Side-chain swaps in a minibinder against a Gordoniaceae regulatory protein

The target was a regulatory protein from Gordoniaceae, possibly a single domain of it: MRLKIDTATTRHLVTKEPEPKTNFDTGGAKLDPVTGLAQYGVQLLALDESGGEIITVTVAGDPKLTVTQQVTVTGLVAIPWSQGDRSGVAFRADSIVPADTATAGRQK

The starting minibinder was: SSSSSSAASAEAFARAGRAFLRELLRTGKSKFSPDELRSILESVAEKSDDKGAMRAFVDFILSVLFGSSS

A model of the two together, with the target as the first chain:
């Protein structure tokens, strides 16, 4: 089951430089089966009226993002998983790109 | 009113943002309330050598947490 996440009112900031994911079994780059591109983990701080949350989102290809960059996340989904008595949530997106340079700090 | 920005403001925002994110990540937590975020902002702002840069970043965070309701 994939849970679509509404990002219309949420701001996302890159918290770390994106890192390529590796396949544990082979030690090689983990590839997206549809595109063949290397998968990257992107850690974001999601901010809204309720506060903040750190999430790590997987995308195909190098998004070429830098720390503190505001981004637009397209097709963000949460994928719940369970294995034995452990469970968690994986996050994936279709793309993560720099946001329009919407004001990075309003003058007040 | 329209937003405004400059190259100096963008660099100042990024510098302040790095300081904030570093402190936030130091906690080891993944979820933060608005009060926790404000506390971290205040701590980082108090230690900042560049109050102008910090103001730009603080305005952004507060705008996200409170400004969209007006």
């Amino acid at each position: 089951m994939r849970l679509k996440i509404d990002t219309a009112t949420t701001r996302h900031l890159v918290t770390k430089e994106p890192e390529p994911k590796t396949n544990f079994d082979t030690g090689g780059a983990k590839l997206d089966p549809v595109t063949g591109l290397a998968q990257y983990g992107v850690q974001l701080l999601a901010l809204d009226e309720s506060g903040g949350e750190i999430i790590t989102v997987t995308v195909a290809g190098d998004p070429k993002l830098t720390v503190t960059q505001q981004v637009t996340v397209t097709g963000l989904v949460a994928i719940p998983w369970s294995q034995g008595d452990r469970s968690g949530v994986a996050f994936r997106a279709d793309s993560i790109v720099p946001a329009d340079t919407a004001t990075a700090g309003r003058q007040k | 009113s329209s937003s405004s920005s400059s190259a100096a403001s963008a660099e100042a925002f990024a510098r302040a943002g790095r300081a904030f994110l570093r402190e936030l990540l130091r906690t080891g937590k993944s979820k933060f309330s608005p009060d926790e975020l404000r506390s971290i902002l205040e701590s980082v702002a108090e230690k900042s050598d560049d109050k102008g840069a910090m103001r730009a970043f603080v305005d952004f965070i507060l705008s996200v947490l409170f400004g969209s309701s007006s």

Every structure and binding outcome here is a prediction drawn from a modeled interface, and none was measured.

Candidate 1, R18S/K31Y/L37S/F57Y, ranked far worse than the starting design, which remained the incumbent. The original side chains had rested on the target: Arg18 on Thr68, Lys31 on Glu53, Leu37 on Gly51 and Phe57 on Leu13. The swaps disturbed all three binder helices and a loop at once. No reliable complex emerged, so the damage could not be located.

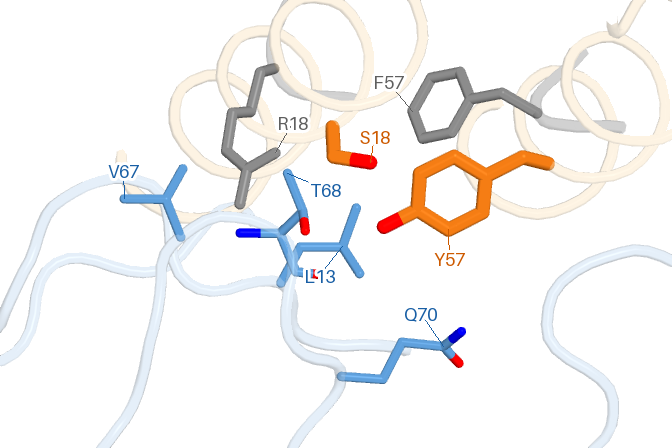
F57Y and R18S overlaid on the incumbent's pose near target Leu13 and Thr68, with old side chains gray, new ones orange and target residues blue. In every panel, a dashed line is a polar contact in that particular model; the description keeps to bonds found in a majority of the models.

Candidate 2, L21S/L37F/F57H/D59S, was predicted to bind much more weakly. In the binder, Ser21 kept target Thr15 but lost Thr68, and His57 gave up the hold Phe57 had on target Leu13. Phe37 spread from target Gly51 onto Leu45, Leu47 and Gly52, while position 59 stayed off the interface. Contacts also faded at unchanged binder positions 18, 24 and 60. The lost hydrophobic packing probably outweighed anything the new ring offered.

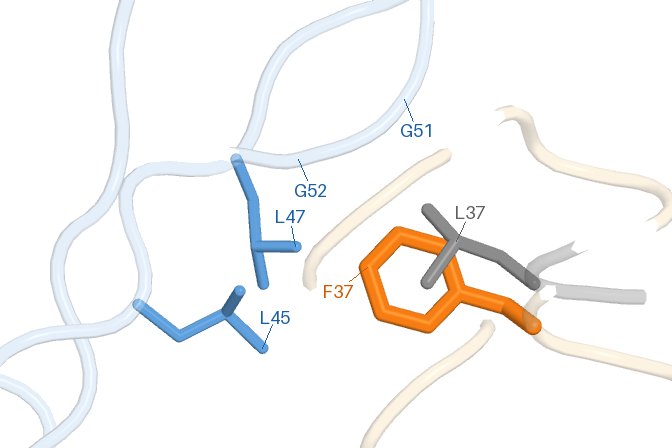
L37F beside target Leu45, Leu47, Gly51 and Gly52.

With F20Y/L24F/S30D/K31N, candidate 3 ranked far below the incumbent. Binder Leu24 had spanned target Leu45 and Ile54, but phenylalanine reached only Leu45. Tyr20 lost a faint touch on that same leucine, and Asn31 was apparently too short to lie along target Glu53 as lysine had. Asp30 kept the backbone hydrogen bond to target Ile54, though it brought a negative charge near an already acidic stretch.

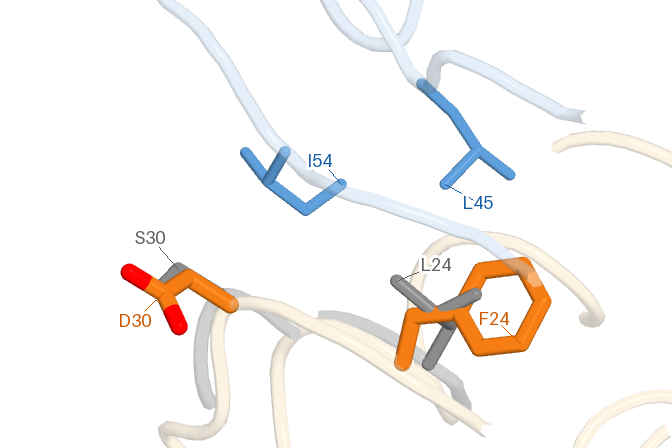
S30D and L24F with target Leu45 and Ile54.

Candidate 4 carried L24Y/L25E/S30T/K31R and was expected to reduce affinity. Tyr24 hydrogen-bonded to target Gln43 and lay against Thr15 and Ile54, but left Leu45. Glu25 only grazed target Lys16, Thr30 added packing on Ile54, and Arg31 stayed on Glu53. Binder Phe20 and Phe60 gained contact with target Leu45 and Leu47, yet Arg18 and Leu21 both came away from Thr68. The new hydrogen bond may have come at the cost of seating the first helix well.

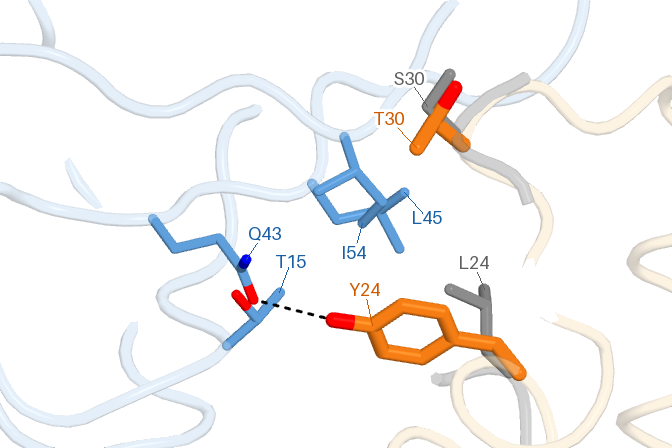
L24Y and S30T among target Thr15, Gln43, Leu45 and Ile54.

G17E/L25I/D59G/F60Y, in candidate 5, was predicted to weaken binding. Phe60, on the third helix, had covered target Arg11, Leu13 and Gln70, whereas tyrosine held only Gln70, now with a hydrogen bond. Glu17 settled against target Thr68, Ile25 remained peripheral, and Gly59 made no contact, though glycine can loosen a helix. Binder Phe57 also slipped off target Leu13, and Leu24 off Ile54, suggesting that polar contact had replaced more valuable hydrophobic cover.

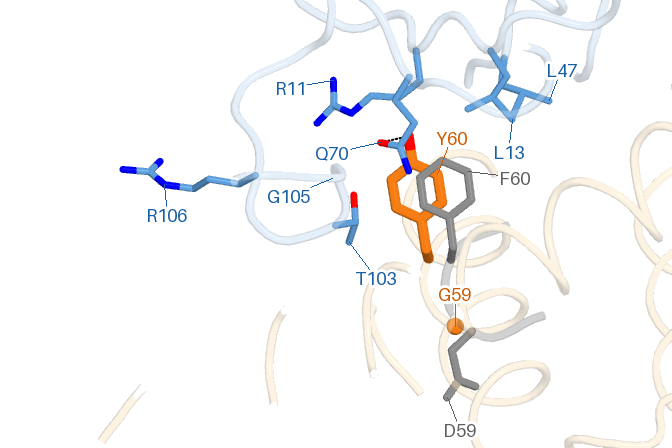
F60Y and D59G, with target residues including Arg11, Leu13, Leu47 and Gln70.

Candidate 6, R18E/L25I/K31Q/F32D, ranked much worse and gave no dependable pose. The swaps reversed the charge of a side chain lying on target Thr68, trimmed a marginal contact at binder position 25, and removed the positive charge beside target Glu53. Binder Phe32, whose backbone bonded to target Gly52, became an acid. A more negative binder plausibly suited the target's nearby acidic residues poorly.

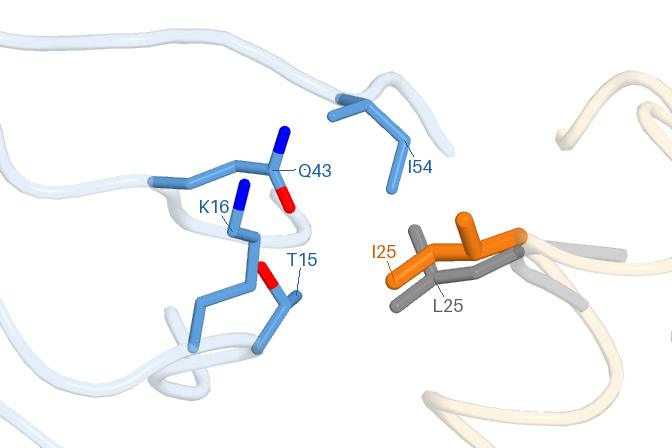
L25I overlaid on the incumbent's pose near target Thr15, Lys16, Gln43 and Ile54.

For candidate 7, S30T/K31R/D59N/L65V left predicted binding about the same, and the starting design was retained. Thr30 preserved the backbone bond to target Ile54 and added side-chain packing there. Arg31 lay on target Glu53 much as lysine had, Asn59 stayed clear of the target, and the shorter Val65 loosened its contact with target Gly51. Small gains and losses may have cancelled.

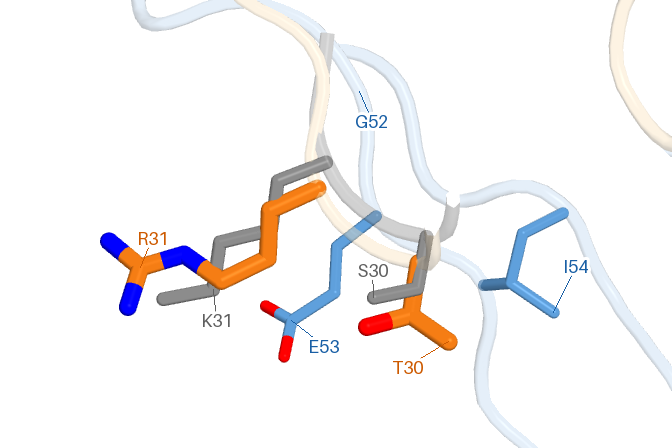
S30T and K31R along target Gly52, Glu53 and Ile54.

Candidate 8, S4G/F13L/L37A/F57V, was expected to reduce affinity sharply. Binder Ser4 had been away from the target and Phe13 had only brushed its Gln70, but Leu37 and Phe57 had sat on target Gly51 and Leu13. The variant could not be placed with confidence. Shrinking a hydrophobic side chain in each helix might have hollowed out the binder's core as well as its interface.

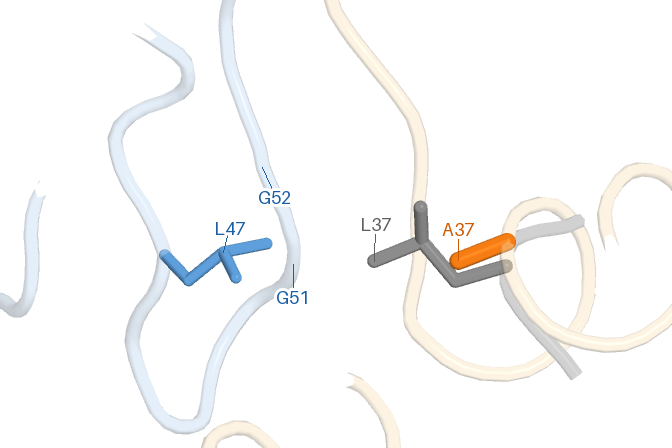
L37A near target Leu47, Gly51 and Gly52.

Candidate 9, K31R/V58S/V64I/L65V, was predicted to bind more tightly and became the incumbent with all four swaps. Arg31 formed a salt bridge with target Glu53 while still lying against it. Ile64 kept target Arg11 and Leu47 but no longer leaned on Asp48, Val65 held Gly51, and Ser58 made no steady contact. The salt bridge was an attractive explanation, but K31R and L65V had also been in candidate 7, without that bridge or any gain. The benefit therefore belonged to the combination.

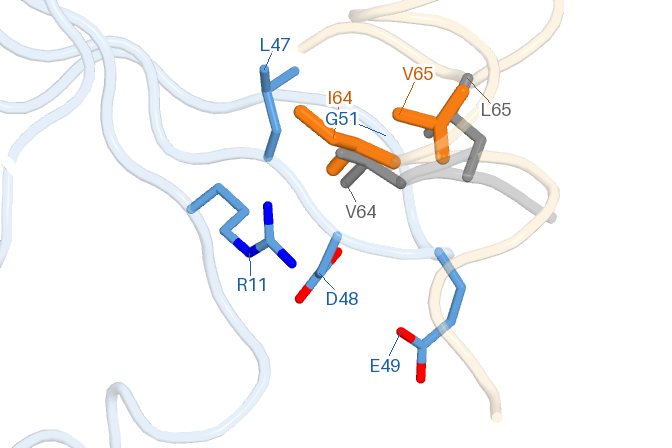
V64I and L65V facing target Arg11, Leu47, Asp48, Glu49 and Gly51.

Against this new incumbent, candidate 10, F20H/L24M/K29T/S68Y, ranked far worse. Binder Phe20 and Leu24 had both been pressing on target Leu45, with Leu24 also on Ile54. Lys29 had skimmed Ile54, and binder Ser68 had hydrogen-bonded to target Glu49. No trustworthy pose was available to compare, though a polar histidine and a flexible methionine seemed unlikely to cover the hydrophobic patch as well.

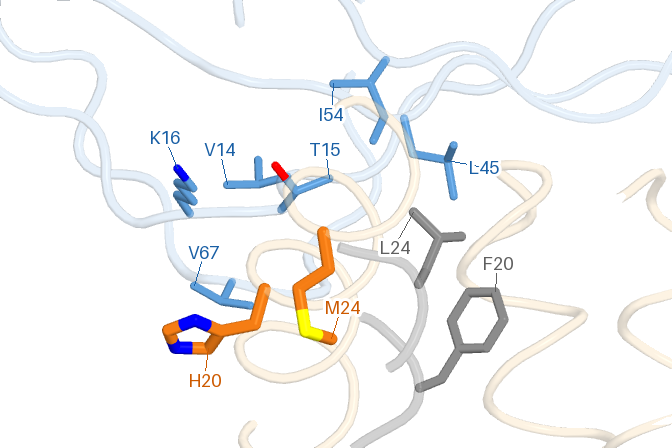
L24M and F20H overlaid on the incumbent's pose near target Thr15, Leu45 and Ile54.

Candidate 11 introduced L21K/S33V/F60L/V65S and was predicted to weaken binding greatly. Lys21 retained target Thr15 but not Thr68, just as serine had. Leu60 barely reached target Leu13 and Gln70, Ser65 eased off Gly51, and Val33 was as marginal as its predecessor. Binder Phe13 and Phe57 moved onto target Thr68, while Arg31 stopped packing on Glu53. Hydrophobicity alone appeared insufficient at binder position 60, where the ring's reach probably mattered.

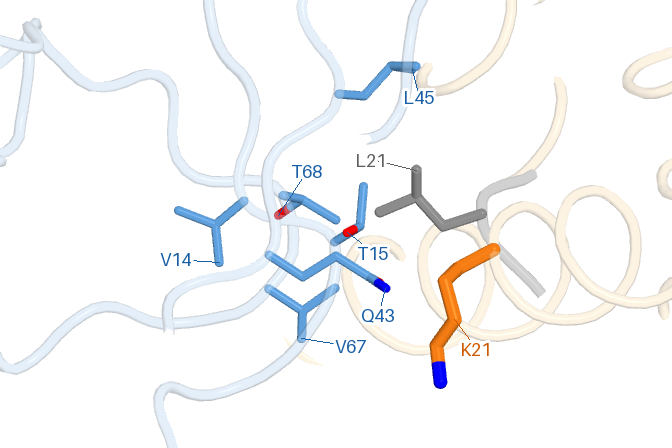
L21K near target Thr15, Gln43, Val67 and Thr68.

G17D/R18E/P34K/I61F made candidate 12 rank far worse. Asp17 met target Thr68, but Glu18 largely surrendered the hold arginine had on target Val67 and Thr68. Pro34, at the start of the second helix, had fitted against target Ser50 and Gly51; lysine instead reached to Glu49 and hydrogen-bonded to its backbone. Phe61 and binder Val65 engaged target Leu47, while Val65 left Gly51 and Phe60 left Leu13 and Gln70. The added bulk may have displaced the third helix.

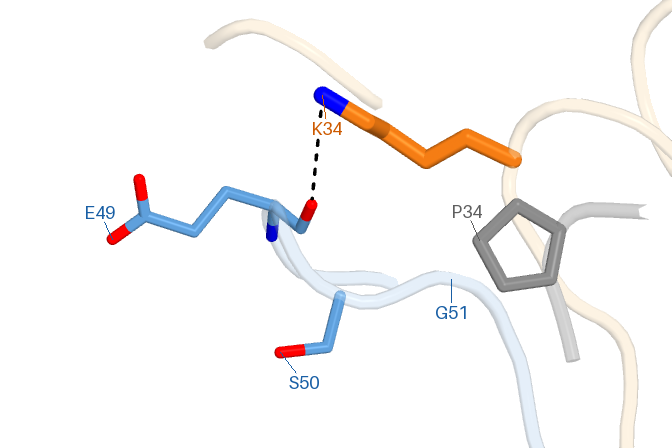
P34K beside target Glu49, Ser50 and Gly51.

Candidate 13, L25M/S30T/S33V/L37Y, was predicted to bind far more weakly. Tyr37 extended from target Gly51 across Leu45, Leu47 and Gly52, and hydrogen-bonded to the Gly52 backbone. Met25 gained target Ile54, Thr30 and Val33 changed little, and binder Arg31 lost its packing on target Glu53. These mostly richer contacts did not explain so large a drop. Still, both smaller and larger residues at binder position 37 had accompanied heavy losses, hinting at a space sized for leucine.

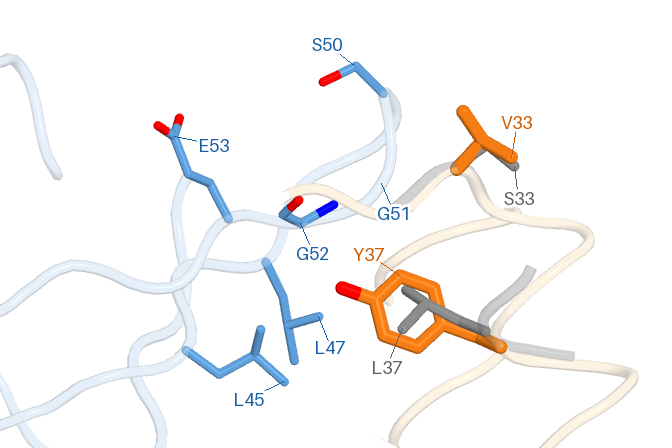
L37Y and S33V near target Leu45, Leu47, Ser50, Gly51 and Gly52.

With G17D/L21P/S30G/S33L, candidate 14 was expected to reduce affinity. Asp17 hydrogen-bonded to target Thr68, and Pro21 kept Thr15 and Thr68 while adding Val67. Gly30 maintained the backbone bond to target Ile54, and Leu33 remained at the fringe. Binder Ile64 picked up target Asp48, but Leu24 lost Ile54. A proline within the first helix and a more flexible loop could have cost more than the added contacts returned.

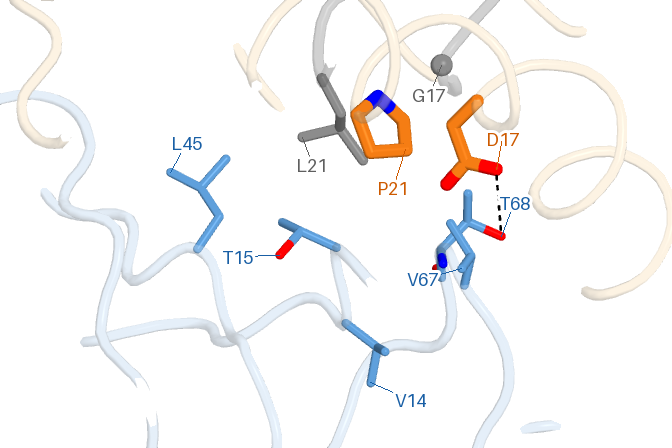
L21P and G17D near target Thr15, Val67 and Thr68.

Candidate 15, F20E/I64Q/V65K/S68N, ranked far behind the incumbent and yielded no credible pose. Polar or charged side chains replaced the hydrophobic ones that had met target Leu45 (Phe20), Arg11 and Leu47 (Ile64), and Gly51 (Val65). The binder serine bonded to target Glu49 was also replaced. Burying such groups against largely nonpolar surface would probably have carried a steep desolvation cost.

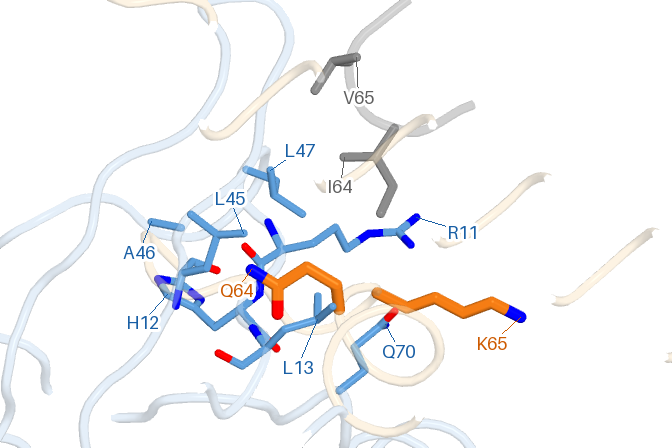
I64Q and V65K overlaid on the incumbent's pose near target Arg11, Leu13, Leu45 and Leu47.

Candidate 16, L21T/L24R/L25M/F32L, was predicted to weaken binding severely. Thr21 lost target Thr68 and only skimmed Thr15 and Gln43, Arg24 held Ile54 but abandoned Leu45, and Met25 drifted off the target. Leu32 preserved the backbone bond to target Gly52. The whole binder shifted, bringing its Phe13 onto target Thr68 and its Ile61 onto Leu47. The first helix's leucines had likely helped to fix its position.

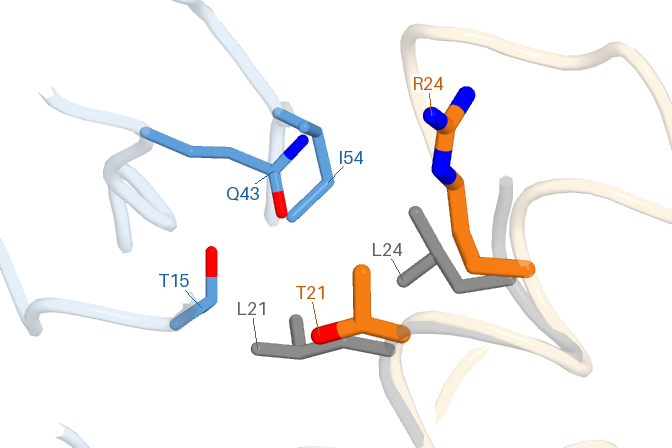
L21T and L24R near target Thr15, Gln43 and Ile54, with the old binder overlaid on the new pose.

Candidate 17, S2P/S5E/A19L/S30T, was expected to enhance affinity, and all four swaps passed into the incumbent. Pro2, Glu5 and Leu19 had no lasting contact with the target, and Thr30 made the same backbone bond to target Ile54 as serine. Their contacts thus left the gain unexplained. Leucine might have steadied the helix, or threonine favored an extended loop, but S30T had also appeared in neutral and poorer candidates and could not be credited alone.

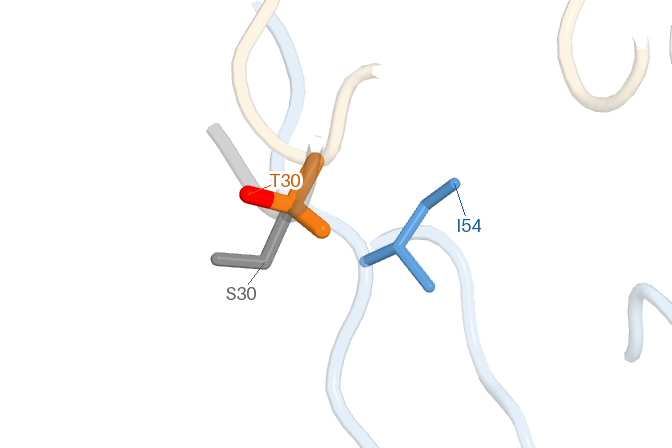
S30T beside target Ile54.

Candidate 18, L24F/L25M/F60E/G67R, ranked far worse than that incumbent. Glu60 made a salt bridge with target Arg11 but gave up Leu13 and Gln70. Phe24 kept target Leu45 and Ile54, Met25 lost the leucine's contact with target Lys16, and Arg67 merely brushed Glu49. Binder Val65 gained target Leu47 as Phe32 came off Ile54. As with tyrosine and leucine at binder position 60, uncovering target Leu13 was a plausible cost, and the salt bridge did not rescue the candidate.

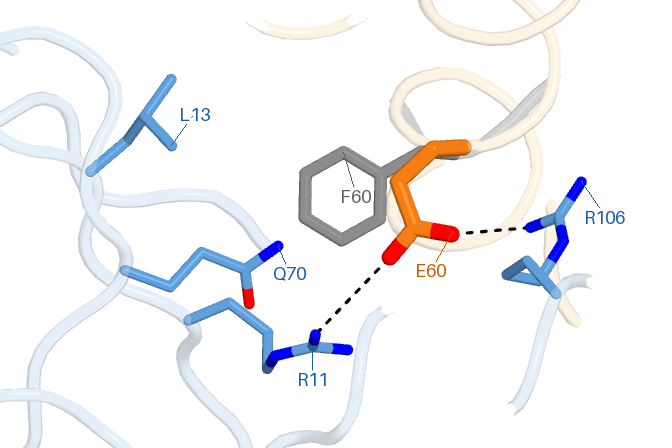
F60E among target Arg11, Leu13, Gln70 and Arg106.

The best design overall was candidate 17, which carried S2P/S5E/A19L/S30T/K31R/V58S/V64I/L65V. It ranked far better than the start and had a confidently modeled interface.

Its sequence was: SPSSESAASAEAFARAGRLFLRELLRTGKTRFSPDELRSILESVAEKSDDKGAMRAFSDFILSIVFGSSS

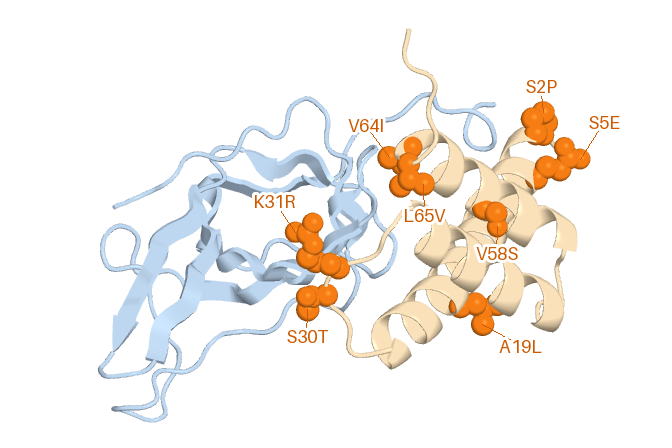
The final complex, with the target pale blue, the binder pale orange and side chains that differ from the start as orange spheres.

The predictions favored a hydrophobic binder face next to a loop paired with the edge of a target strand, although swaps always came in groups and each position's preference was inferred. On the first helix, they favored Phe20 on target Leu45, Leu24 across Leu45 and Ile54, Leu21 across Thr15 and Thr68, Arg18 on Thr68, and Leu25 on Lys16. In the loop, the backbones of binder Thr30 and Phe32 bonded to target Ile54 and Gly52, with the Phe32 ring on Ile54 and a long, positive side chain, Arg31, paired with Glu53.

At the target's Ser50 and Gly51 turn, compact nonpolar residues were preferred: binder Pro34, Leu37 and Val65. On the third helix, the predictions favored Phe60 over target Leu13 and Gln70, and a branched aliphatic residue, Ile64, against Arg11 and Leu47. Binder Phe57 was not a main contact in the final model, but every candidate replacing it ranked far worse.

The predictions went against polar or charged replacements on the hydrophobic face, aromatic or very small residues at binder position 37, acids at positions 18, 30 and 32, and proline in the middle of the first helix. New hydrogen bonds and salt bridges did not pay when existing packing was lost, and the candidates that advanced kept the chemistry of the interface while changing its fit only modestly.